Scientist: The target is a DUF4326 domain-containing protein from Brachybacterium, and the binder is an antibody Fv.

Target: MSPKRIRQRRTKGWRKPEGAVSVTRATKRGNHYRIVPVGRGYAVKDHHDEDWGRYPTIREARARAVQLYRVDVTDIDQGDIPQIQQELAGKDLMCWCPLDQPCHADVLLELANGADS

Starting design: VH: EVKLLESGPGLVAPSESLSITCTISGFSVSSYRISWIRQPPGKGLEWLGVIWTSGSTSFNSLFKSRLSITRDNSKSQVFLEMDSLQTDDTAMYYCAKERASLGMNYWGQGTSVTVSS VL: EIVMTQSPKFMSTSIGDRVNITCKATQNVKEFLTWYQQKPGQSPQALIFLATVLRTGVPARFTGSGSGTDFTLTINNVKSEDLADYFCLQSKTLPRTFGSGTKLEIK

Structure prediction before any mutation:
């Protein structure tokens, strides 16, 4: 079975699948690009509060945050592809994002399991 | 508020050295790349080099033998040194904040350097 | 080194017109292209990053398109404050290289 993204839940009785790794914001591999409501739309901000765009829908903001995350983790100066592969290859990844929404966990699945081989 | 401010000598005699200070506020100088760019009068932009978040440097091969870039994190300053100036080194000199492969998103106002006898 | 060929070098236009400025790269730079505006006496200001993403605060009449080797900046409904030089930058690889620039004049 190919590794997949799993939606992490806070509901009572939900349990982390064995061997799955959380990549939520609170973790090492979390997406540091935040989505911040602004008026009737959303801003994408980094961990230094720099603004990287404003969007009318959360899907568009999530897509941008994921694109920026990809730029960062694949960067020659600040990227970490070998470590991502070492830590995450073959593992299901968990995040809070709905499965039909853009998520940085999909970038990590790609990089950990096949982008370089 | 992100700000970069260049400070340099203004006038330099041929064969002498140039020293420019980029003073930074609104972000940590060690969290982003700082690039140096120049613009000769009436001409396009020339990328000179970059100091990476690690503190290592990379230079445009056309200028590599004459350039040095250093950083003082405690003063939030980045320094450009250029040796053996000639009249065609006359230009506006800029420092700029660069994030990954996203380009230079904030520029200083520039400092004018004239190389003349 | 990736050479960025920008055209036109000069363009004279009227308020309300539509302007297209192109950059062509000698190698595939993917989406790692930024468009800059440089008003007279000022430093460059980023308009669009990642080829198509409008920077916050930039008017919606500016749009970017393209990927790979061919890129276009479009200015719709040109206004007097758009008098400037426009530059592209590729940031996929070192050295960073700029297009030669387009001077936009408003009649």
């Amino acid at each position: 079975m190919s590794p997949k993204r799993i939606r992490q839940r806070r509901t009572k009785g939900w349990r982390k699948p064995e061997g799955a790794v959380s990549v939520t914001r609170a973790t090492k591999r979390g997406n540091h690009y935040r989505i911040v409501p602004v008026g009737r739309g959303y801003a994408v901000k980094d961990h230094h509060d720099e603004d990287w765009g404003r969007y009318p829908t959360i899907r568009e903001a999530r897509a941008r945050a994921v694109q920026l995350y990809r730029v960062d983790v694949t960067d020659i100066d600040q990227g970490d592809i070998p470590q991502i592969q070492q830590e995450l290859a073959g593992k299901d990844l968990m995040c809070w994002c709905p499965l039909d929404q853009p998520c940085h966990a999909d970038v990590l699945l790609e990089l950990a399991n096949g982008a370089d081989s | 508020e992100v700000k970069l401010l260049e400070s340099g000598p203004g006038l330099v005699a041929p064969s002498e050295s140039l020293s420019i200070t980029c003073t930074i506020s609104g972000f940590s100088v060690s969290s982003y790349r700082i690039s140096w760019i120049r613009q000769p009068p009436g001409k396009g932009l020339e990328w000179l080099g970059v100091i990476w978040t690690s503190g290592s440097t990379s230079f445009n091969s056309l200028f590599k033998s004459r350039l040095s870039i250093t950083r003082d994190n405690s003063k939030s300053q980045v320094f450009l040194e250029m040796d053996s100036l000639q009249t065609d080194d006359t230009a506006m000199y800029y420092c700029a904040k660069e994030r990954a492969s996203l380009g230079m998103n904030y520029w200083g106002q520039g400092t004018s350097v004239t190389v003349s006898s | 080194e990736i050479v960025m060929t920008q055209s036109p070098k000069f363009m004279s236009t009227s308020i309300g017109d539509r302007v297209n400025i192109t950059c062509k790269a000698t190698q595939n730079v993917k989406e790692f292209l930024t468009w800059y505006q440089q008003k007279p006496g000022q430093s460059p200001q980023a308009l669009i990053f990642l080829a198509t993403v409008l920077r916050t605060g930039v008017p919606a009449r500016f749009t970017g398109s393209g990927s790979g080797t061919d890129f276009t900046l479009t200015i719709n409904n040109v206004k007097s404050e758009d008098l400037a030089d426009y530059f592209c930058l590729q940031s996929k690889t070192l050295p960073r290289t700029f297009g030669s620039g387009t001077k936009l004049e408003i009649k």

How does the antibody sit?

Colleague: Every structure and effect on binding here is computed, not measured. Numbering is sequential along each chain, H: and L: mark the heavy and light chains, and unprefixed residues are the target's.

CDR-H3 sits centrally, with H:R99 reaching Y33 and D72 and H:L102 lying against W52, L68 and V71. H:R33, H:W52 and H:T53 meet the acidic loop around D75 and D77. The light chain touches W52, its neighbours and the helix carrying R64 and V71. This design is our first template.

Scientist: What does H:S31D+L:F49W+L:L50A do?

Colleague: It is predicted to weaken binding greatly. Originally, framework residue L:F49 rests on W52, L:L50 grazes the helix and H:S31 brushes Q78. The variant has no reliable modelled placement, so the cause stays open.

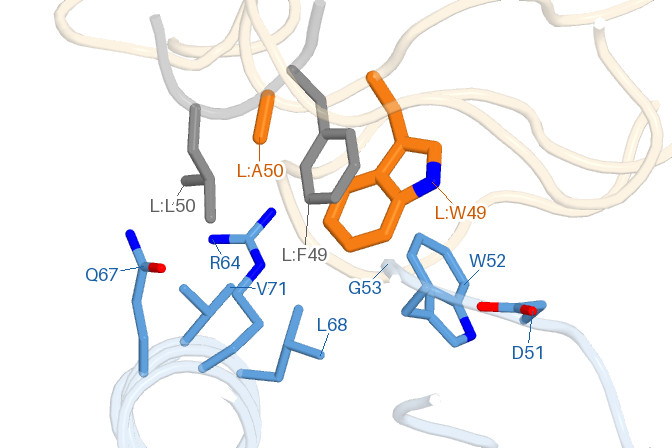
L:F49W and L:L50A near W52, R64, Q67 and L68, with old side chains gray, new ones orange and target residues blue. In every panel, a dashed line is a polar contact in that particular model; only those that persist from model to model count as bonds in the text.

Scientist: And H:R33Y+L:L50P?

Colleague: That pair is predicted to be severely damaging, again with no trustworthy pose. Tyrosine cannot keep the salt bridges from H:R33 to D75 and D77, and proline might distort CDR-L2, but their effects cannot be separated.

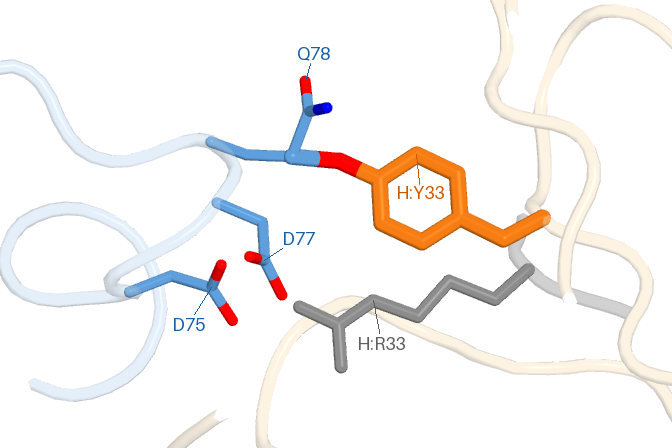
H:R33Y with D75, D77 and Q78.

Scientist: What about H:R99L?

Colleague: It is predicted to weaken binding. Arginine hydrogen-bonds to H32 and Y33 and pairs with D72, while leucine only leans on W52. Nonpolar contact seems a poor substitute for those polar links.

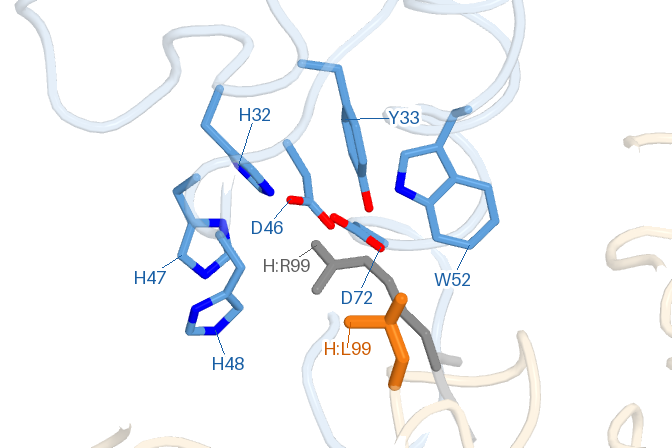
H:R99L among H32, Y33, D46, W52 and D72.

Scientist: How does H:Y32F+H:K97V fare?

Colleague: The combination is predicted to be damaging. H:Y32 in CDR-H1 lies against H48, whereas phenylalanine finds no lasting contact. Position H:97 has none either way. H:T53 also loses its hydrogen bonds to D77, suggesting that the loops sit differently.

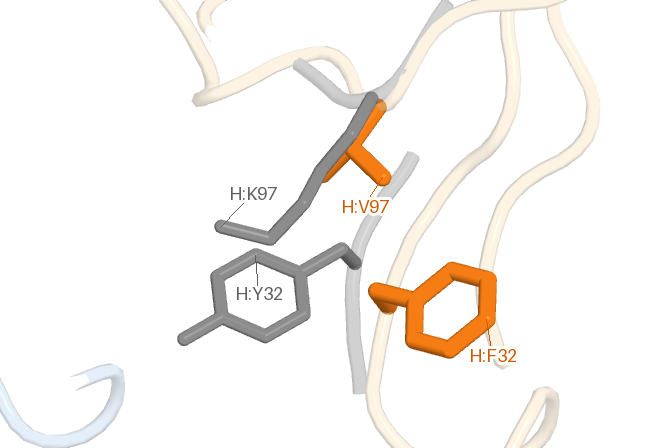
H:Y32F and H:K97V, with the old binder laid onto the new pose.

Scientist: What happens with L:T56D?

Colleague: It is predicted to be tolerated, without a gain, so the template stays. This CDR-L2 threonine hydrogen-bonds to D51 and touches R54. Aspartate remains against D51 despite their like charges, and the contacts don't explain why that costs so little.

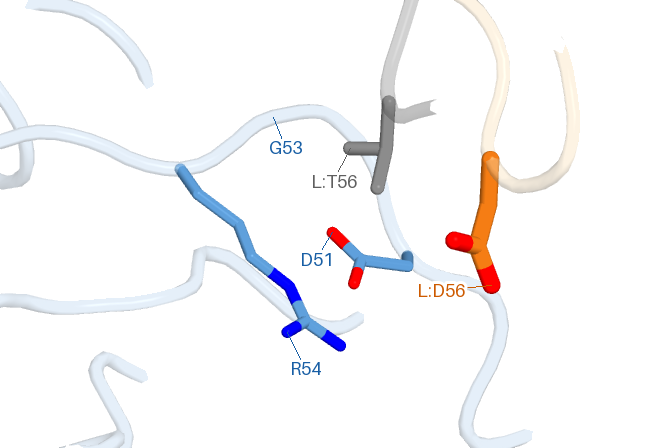
L:T56D beside D51, G53 and R54.

Scientist: And H:L102I?

Colleague: Predicted binding is about the same. Isoleucine drops L68 but keeps W52 and V71, so this hydrophobic patch appears to accept either shape. The template keeps leucine.

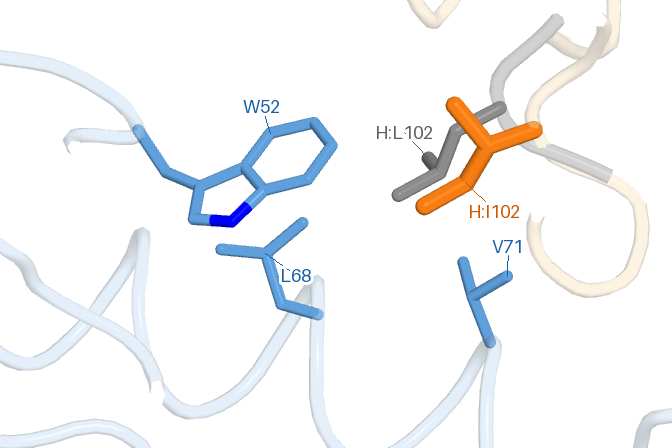
H:L102I with W52, L68 and V71.

Scientist: What comes of H:S101Y+H:N105E+L:L50Q?

Colleague: These are predicted to weaken binding sharply, and no dependable pose emerges. In the template, H:S101 skims V71 and D75, and H:N105 hydrogen-bonds to E50. All three variants replacing L:L50 lose their pose, which makes it a suspect, though it never changes alone.

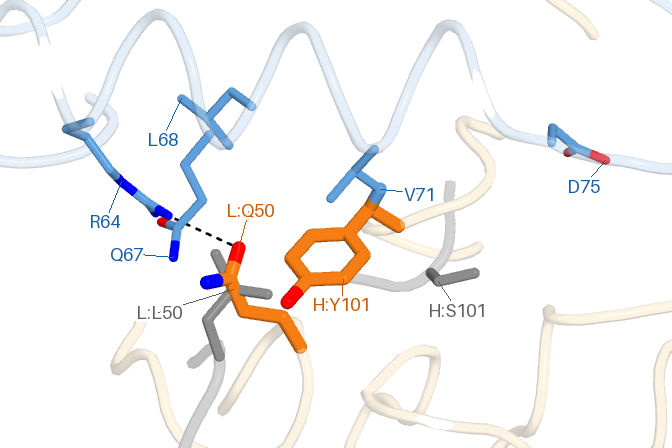
L:L50Q and H:S101Y near R64, Q67, L68, V71 and D75.

Scientist: How about H:A100T+L:V53L?

Colleague: The pair is predicted to be neutral and is not kept. H:A100 touches V71 and D75, while threonine touches D72 and D75. Leucine at L:53 meets R64, as valine does. Added contacts from H:T53 to Q78 and L:L50 to V71 bring no net benefit.

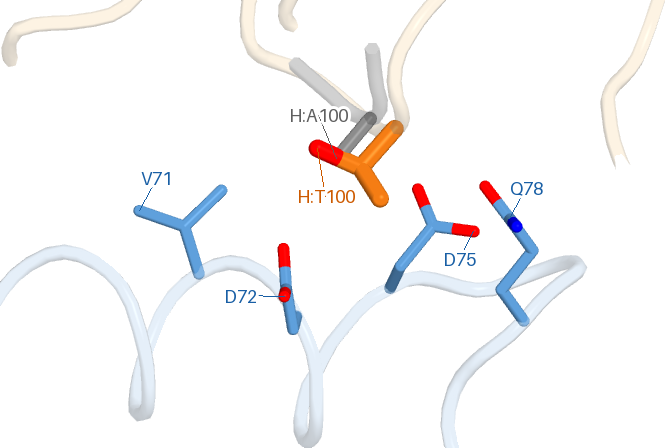
H:A100T with V71, D72, D75 and Q78.

Scientist: What does H:R33G do?

Colleague: It is predicted to strengthen binding, and becomes the template. The salt bridges to D75 and D77 vanish, leaving glycine just grazing D77, so the contacts don't explain the gain. Perhaps removing bulk lets the acidic loop settle better, which would also fit the earlier tyrosine variant.

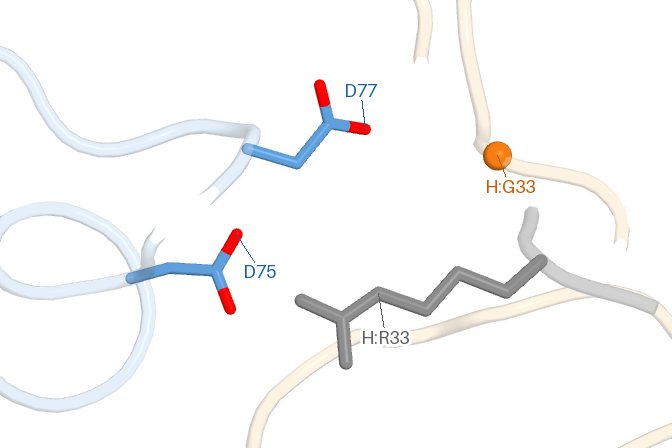
H:R33G beside D75 and D77.

Scientist: And H:L102I on this template?

Colleague: Once more it is predicted to be tolerated. L68 contact goes, W52 and V71 remain, and H:S101 gains a hydrogen bond to D75. With no overall gain, leucine stays.

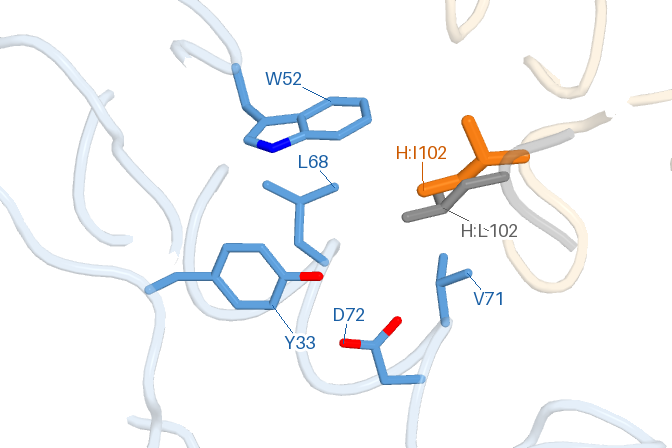
H:L102I among Y33, W52, L68, V71 and D72.

Scientist: What about H:W52L+H:T53R+L:V53L?

Colleague: Together they are predicted to be advantageous, and all three enter the template. In CDR-H2, H:L52 keeps the tryptophan's contact with D77 but gives up I76. H:R53 retains the backbone hydrogen bond to D77 and, with its longer reach, bonds to the backbone of D77 and Q78. L:L53 spans W52 and R64, where valine now meets only W52.

Elsewhere, H:S101 bonds to D75, L:L50 meets Q67 and L:R55 forms a salt bridge with E50. No single mutation can take the credit.

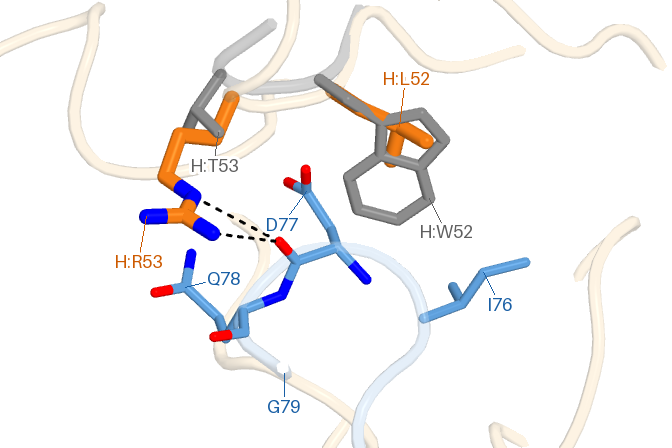
H:T53R and H:W52L along I76, D77, Q78 and G79.

Scientist: How does H:R99F+L:F32I+L:T56V fare?

Colleague: This variant is predicted to weaken binding. Phenylalanine at H:99 touches Y33, D46 and W52, but loses arginine's hydrogen bond to Y33 and its salt bridges to D46 and D72. L:I32 in CDR-L1 gives up V71, and L:V56 loses hydrogen bonds to the backbone of D51 and G53. Any of these could matter, although the first echoes H:R99L.

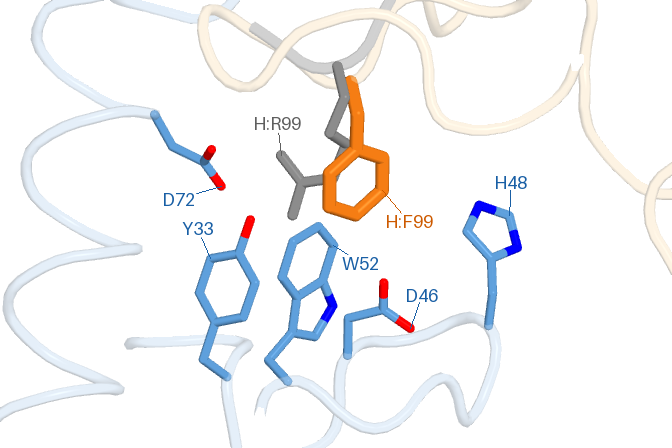
H:R99F among Y33, D46, H48, W52 and D72.

Scientist: And H:S31E?

Colleague: That mutation is predicted to strengthen binding and is carried forward. The backbone hydrogen bond to Q78 remains, and glutamate adds hydrogen bonds to H47 and H48. Its carboxylate probably suits the histidines, which serine is too short to engage. The earlier aspartate came with other mutations, so it offers no fair comparison.

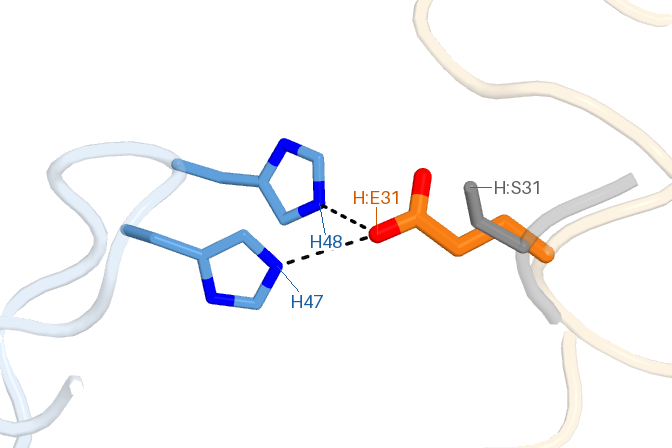
H:S31E with H47 and H48.

Scientist: What happens with H:M104F?

Colleague: It is predicted to leave binding essentially unchanged, so methionine stays. Neither side chain holds a contact with the target, and nearby H:L102 picks up L68 to little effect.

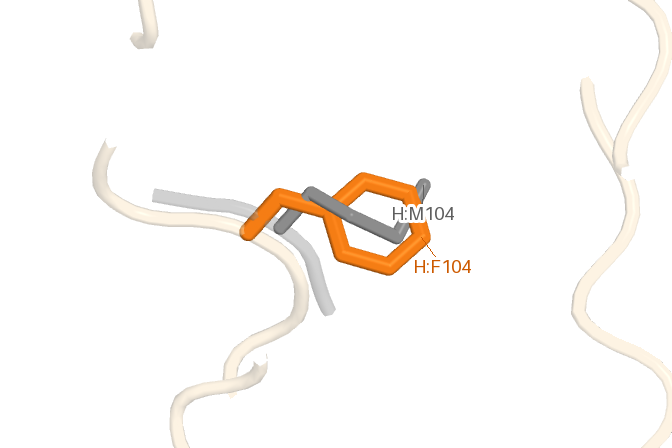
The mutation H:M104F in close-up.

Scientist: What about L:R55H?

Colleague: It is predicted to be very damaging. Histidine, shorter and mostly uncharged, rests on W52 instead of pairing with E50. The hydrogen bonds from H:Y106 to E50 and H:E31 to H47 disappear too, as does L:L50's contact with V71. H:R99 takes up E50, but that does not compensate. I infer that L:R55 helps position both chains.

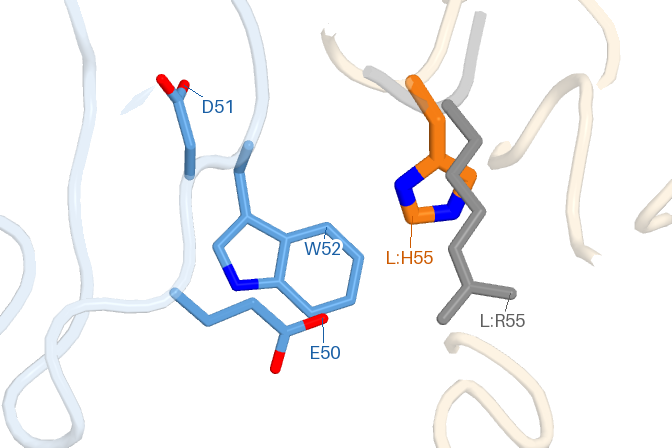
L:R55H beside E50, D51 and W52.

Scientist: And H:N105D+L:T52D?

Colleague: The pair is predicted to be advantageous and joins the template. L:T52 has no steady partner, whereas aspartate there forms a salt bridge with R64. H:N105 only brushes E50, and its replacement puts a like charge nearby, while L:T56 loses a hydrogen bond to D51. The salt bridge is the plausible source of the gain, but neither mutation is tested alone.

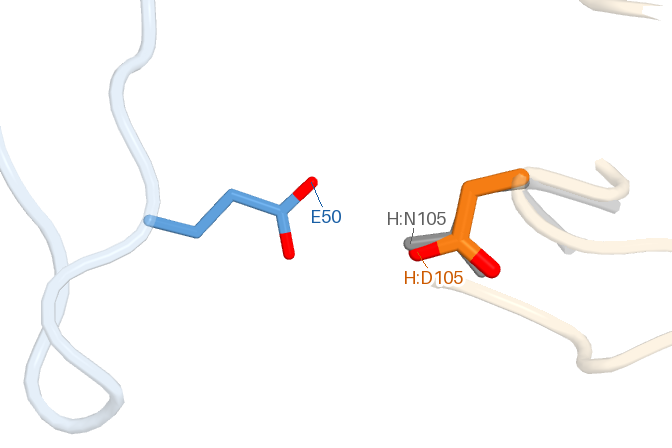
H:N105D next to E50.

Scientist: Which design comes out best overall?

Colleague: That one, carrying H:S31E+H:R33G+H:W52L+H:T53R+H:N105D+L:T52D+L:V53L. It is predicted to bind far more strongly than the starting design, with a confidently modelled interface.

Final design: VH: EVKLLESGPGLVAPSESLSITCTISGFSVSEYGISWIRQPPGKGLEWLGVILRSGSTSFNSLFKSRLSITRDNSKSQVFLEMDSLQTDDTAMYYCAKERASLGMDYWGQGTSVTVSS VL: EIVMTQSPKFMSTSIGDRVNITCKATQNVKEFLTWYQQKPGQSPQALIFLADLLRTGVPARFTGSGSGTDFTLTINNVKSEDLADYFCLQSKTLPRTFGSGTKLEIK

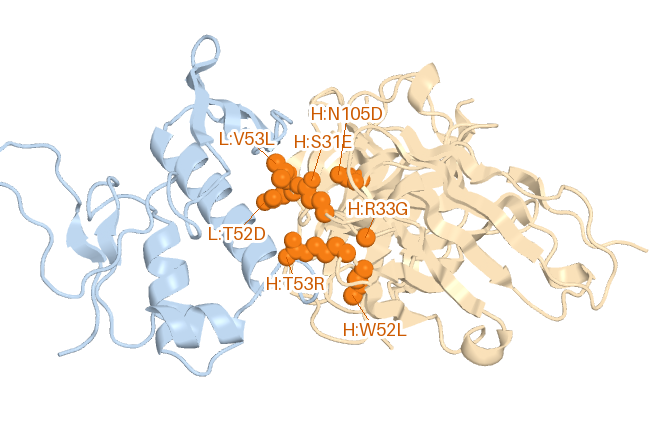
The whole final complex, with the target pale blue, the binder pale orange and side chains that differ from the start as orange spheres.

Scientist: So what does this target want from a binder?

Colleague: The predictions favor well-placed charges around a hydrophobic centre. Single mutations give the clearest evidence: arginine at L:55 for E50, arginine at H:99 for Y33 and the nearby aspartates, glutamate at H:31 for H47 and H48, and glycine over arginine at H:33. Leucine or isoleucine at H:102 covers W52 and V71, flanked by L:F49 and L:F32.

Combined mutations lend more tentative support to arginine at H:53 along D77 and Q78, aspartate at L:52 opposite R64, and keeping H:Y32 and L:L50. Avoid replacing the arginines at H:99 and L:55 with uncharged side chains, and don't assume every salt bridge helps, since predicted binding improves without those of H:R33.